Student: How does a binder grip a surface where oily phenylalanines and methionines lie among charged arginines, lysines and glutamates?

Tutor: It has to cover the oily groups without stranding charges away from water or a partner. That is the problem posed by this flavodoxin domain-containing protein from Desulfovibrionaceae. All structures and binding outcomes here are computed, not measured.

Student: The target sequence is: MRHIAMVYDTVSGSTADMGAIIRDVLRQESTVTTLSVNASDSLESYDAVIIGSPMRFGWCTSKMQAFLKRHSAQLAHKKVAFFFSMLYVVRIAEEPADEGRLFLDPGLAIATIPKKAATGMDKTHSVGFFQRRRCHNAPTIDPVSIAYFKGRLVLERLPLFERLFMKMVTTFTKKEQKGEFLNPAAVRGWAEELAHRL

The starting design, an 85-residue minibinder with three helices, is: SKELLKYIKLYLSAFDEYDALMIAADESGDEEEIEELMKKIKKIKKDMQKFLKKIVKLLEKGEPKSPEIKELMYELIFIMRINLF

Co-folded model of the target and the binder:
Amino acid sequence: MRHIAMVYDTVSGSTADMGAIIRDVLRQESTVTTLSVNASDSLESYDAVIIGSPMRFGWCTSKMQAFLKRHSAQLAHKKVAFFFSMLYVVRIAEEPADEGRLFLDPGLAIATIPKKAATGMDKTHSVGFFQRRRCHNAPTIDPVSIAYFKGRLVLERLPLFERLFMKMVTTFTKKEQKGEFLNPAAVRGWAEELAHRL
Amino acid sequence: SKELLKYIKLYLSAFDEYDALMIAADESGDEEEIEELMKKIKKIKKDMQKFLKKIVKLLEKGEPKSPEIKELMYELIFIMRINLF
């Protein structure tokens, strides 16, 4: 029986929802233990580690960054998979990207932007940019799989000031701040494929 | 009000600078330069949070009437959504 550690951080709850789906799929053939992102205990007993985070400014949350730093030596020698939640990502034409280990949620509806037309926002939210950020920040981790999933904005789960701002804007502009729909089929499909790589 | 408009513009300007610094870090081949840029980025992210707190407090005083302020608030929502998910 394979022993899998799952560690995630979340801001609005989307990453936790994805984690639950992934855990349910993998538990058919493996023991899956969810660890706190604050954990400092050894990872020695686990055969694989699945790491989940919202995409925050091109990388993971500060708590997940701290986890990765604390465990970097052990993670360098384990099977690792990443999953990220996000609401916006593009391809920039002709920009290199390693798509061989990357699973993209169809719900992200990723547009390809001509290089000349790419805004600063596009340049900091491209598939290529995210992959370069990962390679820079976690150079010793060679993941077996990486997934980008469409996130879901849940107002009740936002940090205080972000939540207050969003609610007041909705009231003042009469424009509803709609949550996106999570794509459970995409998450399940990745988890099923991931099971063959662990 | 003029104060609300000021802080919304400060937030948006900070995000533009953040974005430019992230692009510069991505294009750099020098680890020492990248480290310095990341320090600036960390400070800018803290400044953005301070500006948001001020914006929220000013909005508690009442609905802004300026169309310009309302339009900029939409831009700020967009930035928050894609960086918070």

Each trial mutates the incumbent, the best binder so far. What does Met38Trp in helix 2 do?

Tutor: The modelled interaction stays about the same. Methionine only grazes target Arg133, while tryptophan rests against it, for no evident gain. The incumbent stays.

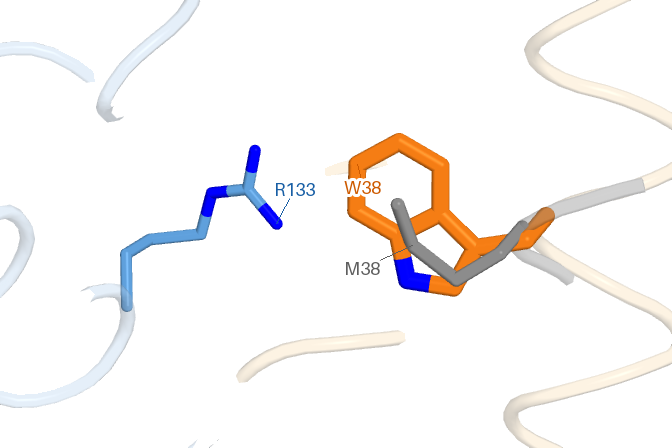
Met38Trp beside target Arg133, with the old side chain gray, the new one orange and target residues blue. In every panel, a dashed line is a polar contact in that particular model; the text follows the consensus of the predictions, so the two can differ.

Student: And Phe15Ile, in helix 1?

Tutor: It weakens the modelled interaction. Phenylalanine lies against target Met121, whereas isoleucine finds no lasting contact. The shorter, branched side chain probably cannot replace a ring against methionine, so Phe15 stays.

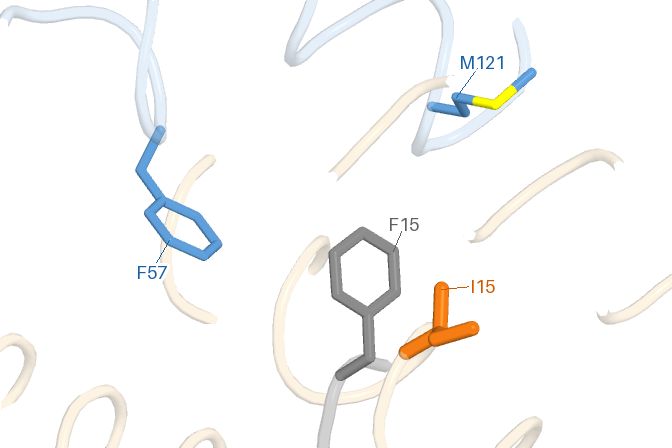
Phe15Ile with target Phe57 and Met121.

Student: What about Tyr74Glu with Ile82Lys, both in helix 3?

Tutor: The modelled interaction gets weaker, and the pair is dropped. Glutamate loses tyrosine's contacts with target Thr173 and Lys175. Lysine keeps isoleucine's contacts with target Tyr88 and Met121 but loses His125. The binder also shifts, and either mutation could be responsible.

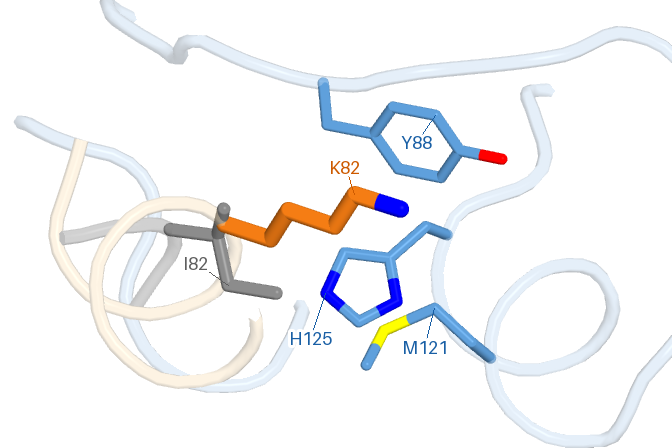
Ile82Lys with target Tyr88, Met121 and His125.

Student: Asn83Thr, at the end of that helix?

Tutor: There is no appreciable change in the modelled interaction, so Asn83 remains. Threonine gives up the hydrogen bond to target His125 but still touches Phe57 and bonds to Arg56 through its own backbone. The His125 bond seems dispensable.

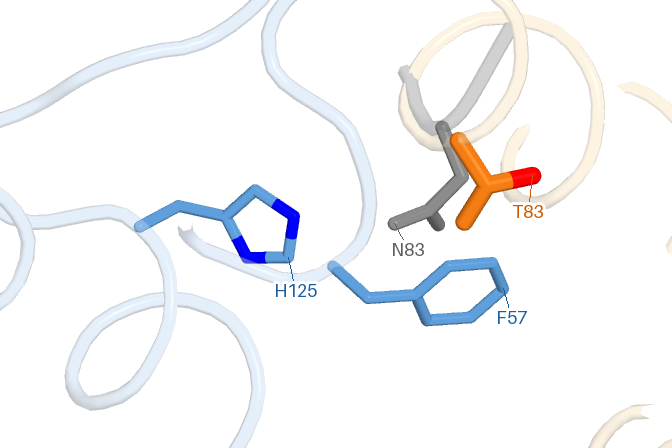
Asn83Thr with target Phe57 and His125.

Student: What happens with Met22Pro in helix 1?

Tutor: The modelled interaction becomes much weaker, and the mutation is rejected. Methionine lies against target Phe129 and Arg133, while proline touches Phe57 instead. Proline lacks the backbone hydrogen a helix needs, so it may distort this one.

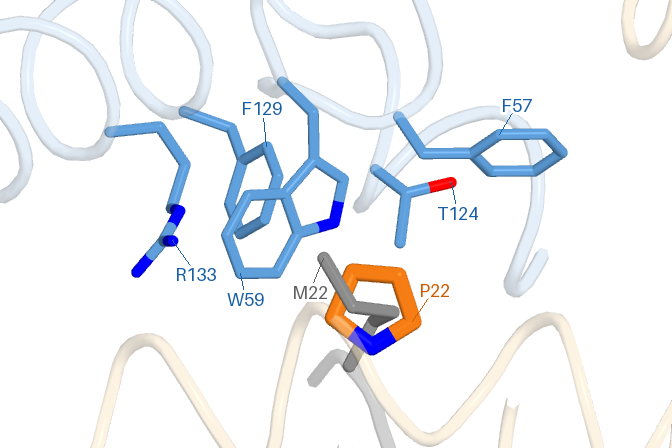
Met22Pro with target Phe57, Trp59, Thr124, Phe129 and Arg133.

Student: And Ile23Trp in helix 1 with Arg81Val in helix 3?

Tutor: Together they weaken the modelled interaction sharply and are discarded. Tryptophan keeps target Lys123 but trades Gly120 and Thr124 for Phe129. Valine loses arginine's salt bridge to target Glu180 and hydrogen bond to the Lys178 backbone, and only brushes Leu87. Added bulk, lost bonds or both could be to blame.

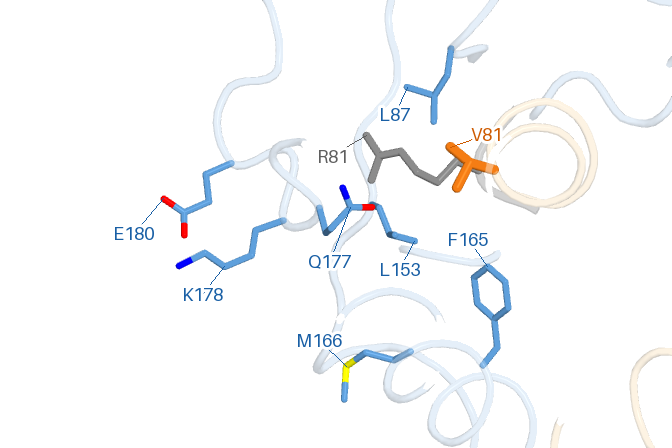
Arg81Val with target Leu87, Leu153, Phe165, Met166, Gln177, Lys178 and Glu180.

Student: What does Met22Ser do?

Tutor: It leaves the modelled interaction about level, and the incumbent stands. Serine retains target Phe129 and loses Arg133. Since so small a residue suffices, proline's problem is probably backbone distortion.

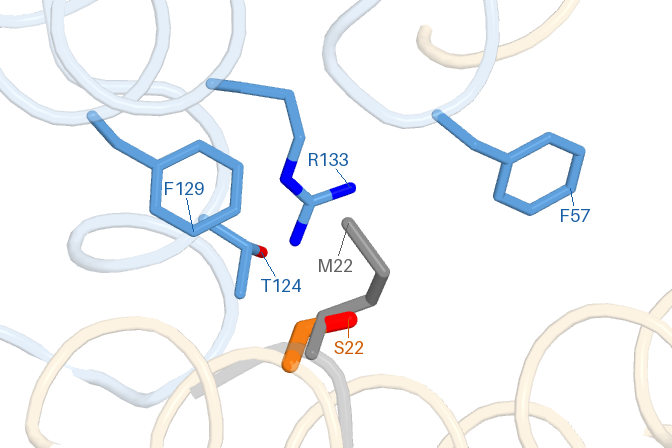
Met22Ser with target Phe57, Thr124, Phe129 and Arg133.

Student: How about Asp19Met, also in helix 1?

Tutor: The modelled interaction gets stronger, making this the incumbent. Aspartate hydrogen-bonds to target Thr124 and the Met121 backbone. Methionine gives up those bonds and nestles against Gly120 and Met121, while binder Phe85 gains target Ser85 and Met86. Plausibly, the bonds do not repay the cost of partly burying a charge.

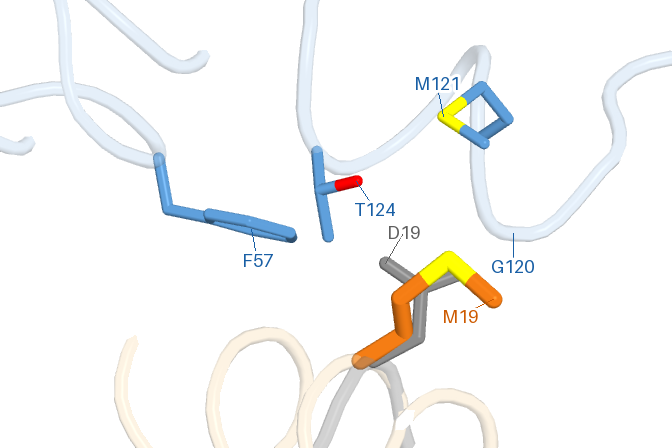
Asp19Met with target Phe57, Gly120, Met121 and Thr124.

Student: Leu84Met, in the binder's tail?

Tutor: The modelled interaction holds steady, so leucine stays. Both side chains touch target Glu162, and methionine's loss of Leu158 has no apparent cost.

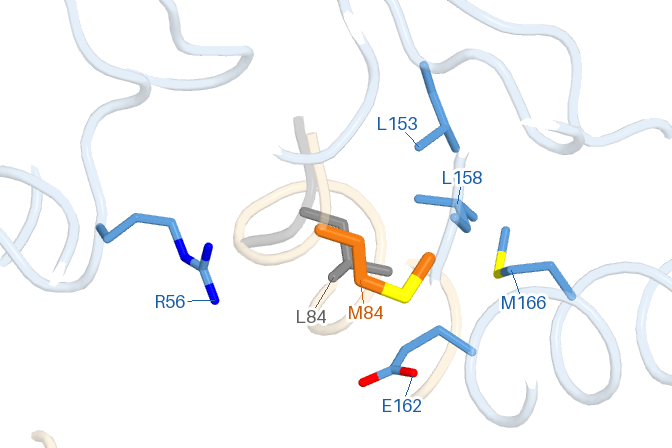
Leu84Met with target Arg56, Leu153, Leu158, Glu162 and Met166.

Student: And Met19Thr?

Tutor: Little changes in the modelled interaction, and Met19 is retained. Threonine touches target Gly120 but no longer Met121. That suggests the earlier gain owes more to removing aspartate than to methionine's reach.

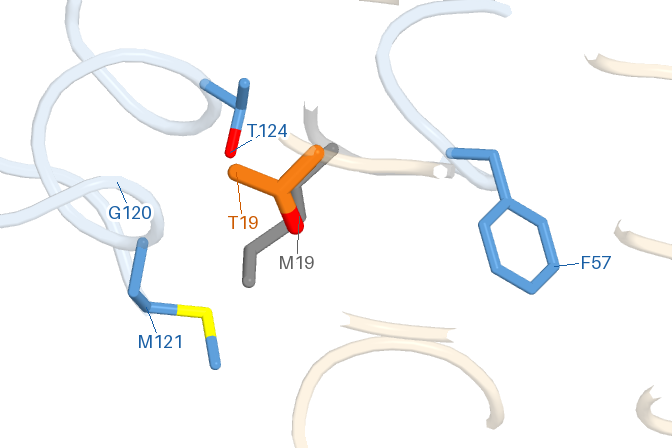
Met19Thr with target Phe57, Gly120, Met121 and Thr124.

Student: What of Asp26Leu in helix 1 with Met80Val in helix 3?

Tutor: The pair makes the modelled interaction weaker and is set aside. Leucine spreads over target Phe129, Arg132, Arg133 and His136 but cannot form aspartate's salt bridge to Arg132. Valine keeps target Phe165 and loses Glu162. Either loss may matter, and leucine's wider contact does not compensate.

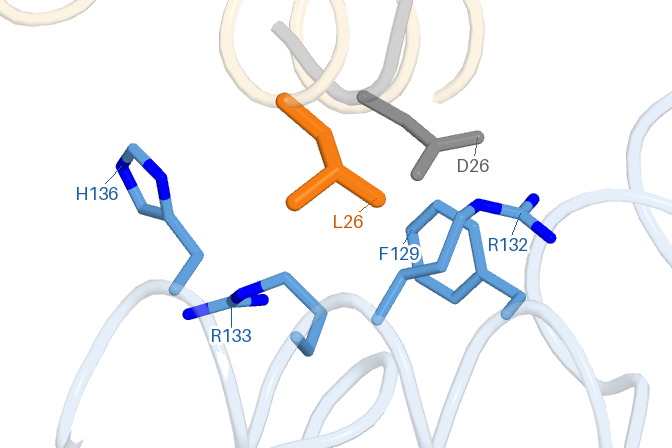
Asp26Leu with target Phe129, Arg132, Arg133 and His136.

Student: What does Arg81Phe do?

Tutor: The modelled interaction comes out much the same, so arginine stays. Its salt bridge to target Glu180 and hydrogen bond to Gln177 give way to a ring against Leu87 and Leu153. Oily contact can apparently substitute for polar bonds here.

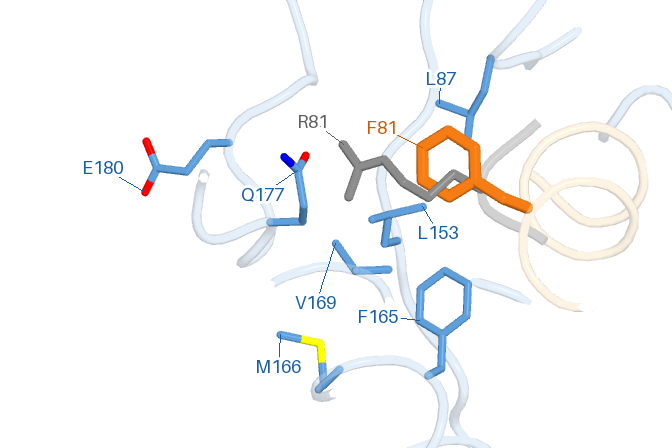
Arg81Phe with target Leu87, Leu153, Phe165, Met166, Val169, Gln177 and Glu180.

Student: And Asn83Met with Phe85Tyr, at the tail?

Tutor: A weaker modelled interaction results, and neither is kept. Methionine loses asparagine's contact with target Phe57. Tyrosine adds hydrogen bonds to target Ser85 and, through its own backbone, Arg56, and it reaches Gly151, Arg152 and Leu153. Meanwhile binder Met19 and Met22 lose target Met121 and Phe129, respectively. The two mutations' effects cannot be separated.

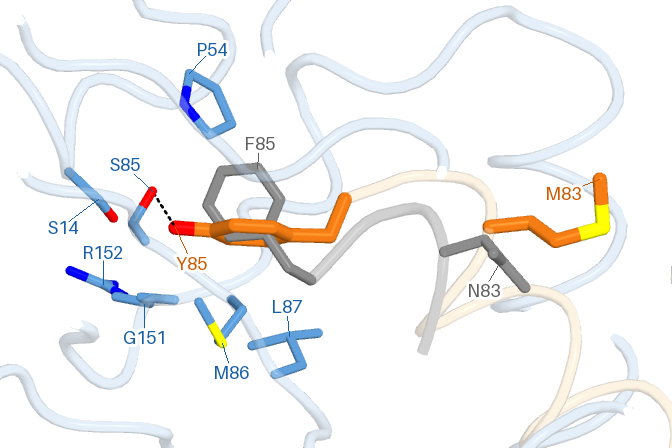
Phe85Tyr and Asn83Met with target Ser14, Pro54, Ser85, Met86, Leu87, Gly151 and Arg152.

Student: Glu63Val, in the loop after helix 2, with Arg81His?

Tutor: They leave the modelled interaction essentially unchanged and are not adopted. Valine touches target Phe172 as glutamate does. Histidine rests against target Leu87 and Gln177 without the Glu180 salt bridge, which again looks optional.

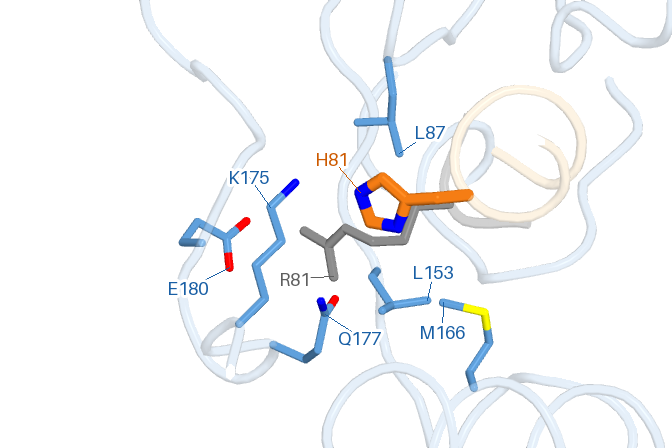
Arg81His with target Leu87, Leu153, Met166, Lys175, Gln177 and Glu180.

Student: What about Phe15Leu with Met19Lys?

Tutor: The modelled interaction gets far weaker, so the incumbent holds. Phenylalanine touches target Phe57 and Met121, but leucine merely skims Phe57. Lysine swaps methionine's contacts with target Gly120 and Met121 for Thr124. Losing the ring and restoring a charge could both hurt, though this trial isolates neither.

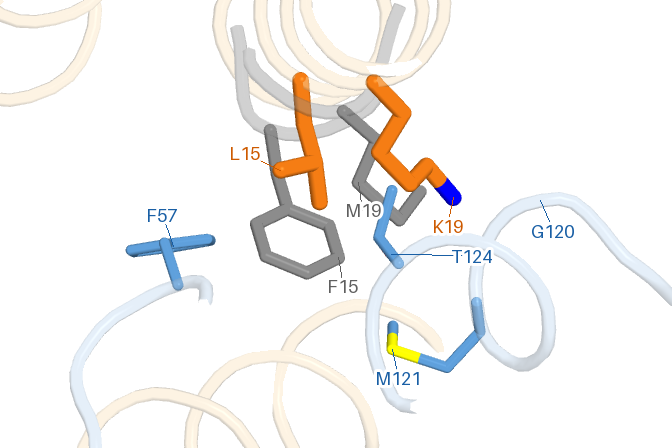
Met19Lys and Phe15Leu with target Phe57, Gly120, Met121 and Thr124.

Student: And Phe78Leu, in helix 3?

Tutor: It makes no real difference to the modelled interaction, and Phe78 stays. The ring hardly reaches target Met121 and leucine has no stable contact, so there seems little to lose.

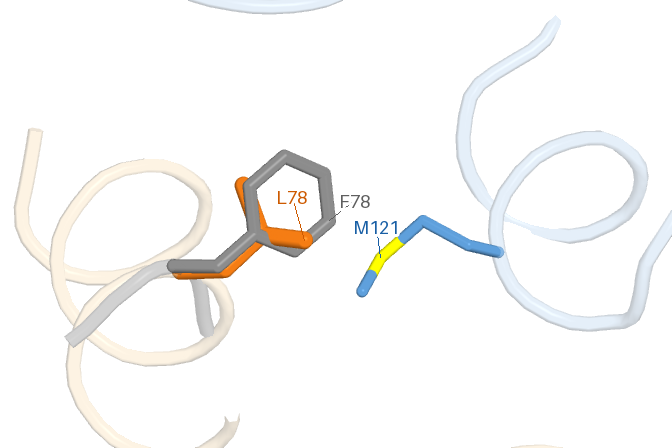
Phe78Leu with target Met121.

Student: What does Ala25Asp in helix 1 do together with Ile82Lys?

Tutor: The modelled interaction grows stronger, and both join the incumbent. Alanine has no regular target contact, while aspartate forms a salt bridge with target Arg133. Lysine still lies against target Tyr88 and Met121, and its backbone hydrogen-bonds to His125. The salt bridge is an attractive explanation, but neither mutation is tested alone, and Ile82Lys also appears in an earlier pair with a weaker prediction.

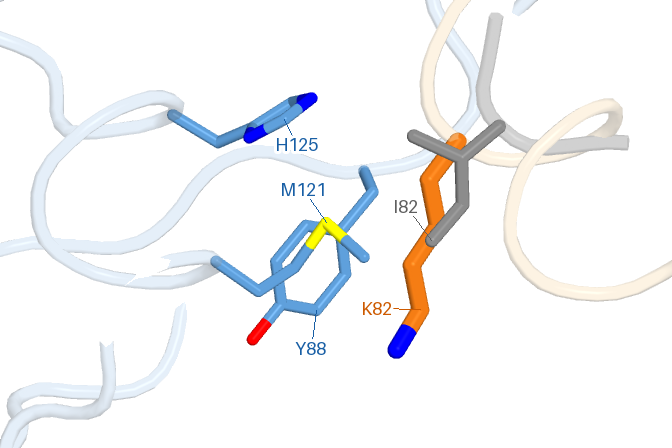
Ile82Lys with target Tyr88, Met121 and His125.

Student: Where does that leave the design?

Tutor: The overall best carries Asp19Met, Ala25Asp and Ile82Lys. Its interface is confidently predicted, and its modelled interaction is much stronger than the starting design's. Its sequence is: SKELLKYIKLYLSAFDEYMALMIADDESGDEEEIEELMKKIKKIKKDMQKFLKKIVKLLEKGEPKSPEIKELMYELIFIMRKNLF

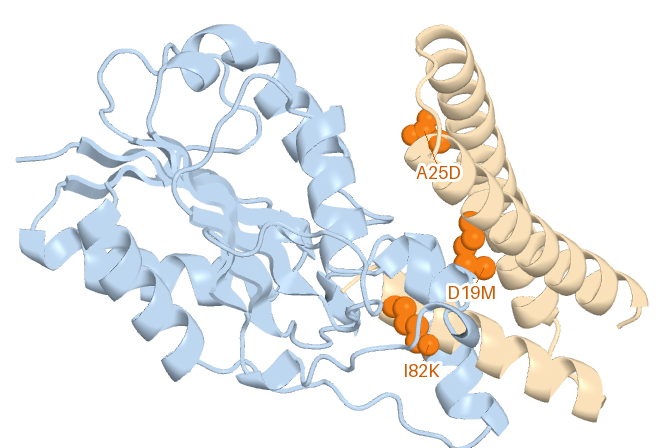
The whole final complex, with the target pale blue, the binder pale orange and side chains that differ from the start as orange spheres.

Student: So what does this target want from a binder?

Tutor: Around target Phe57, Gly120 and Met121, the predictions favor an aromatic ring at binder position 15 and an uncharged residue, methionine or threonine, at 19. Facing target Arg132 and Arg133, they favor aspartates at binder 26 and 25, though that evidence comes from paired mutations.

Binder Leu52, Val56, Leu59, Met73 and Met80 cover the target's oily helix bearing Phe161, Phe165, Met168 and Phe172, but only Met80 is varied, and never alone. Binder position 81 accepts arginine's polar bonds or a ring against target Leu87, while 38, 78 and 84 tolerate the nonpolar swaps tried.

The predictions argue against proline at binder 22, losing the ring at 15 or placing a charge at 19. More tentatively, they disfavor bulk at 23 combined with a small residue at 81, and trading the salt bridge at 26 for oily contact.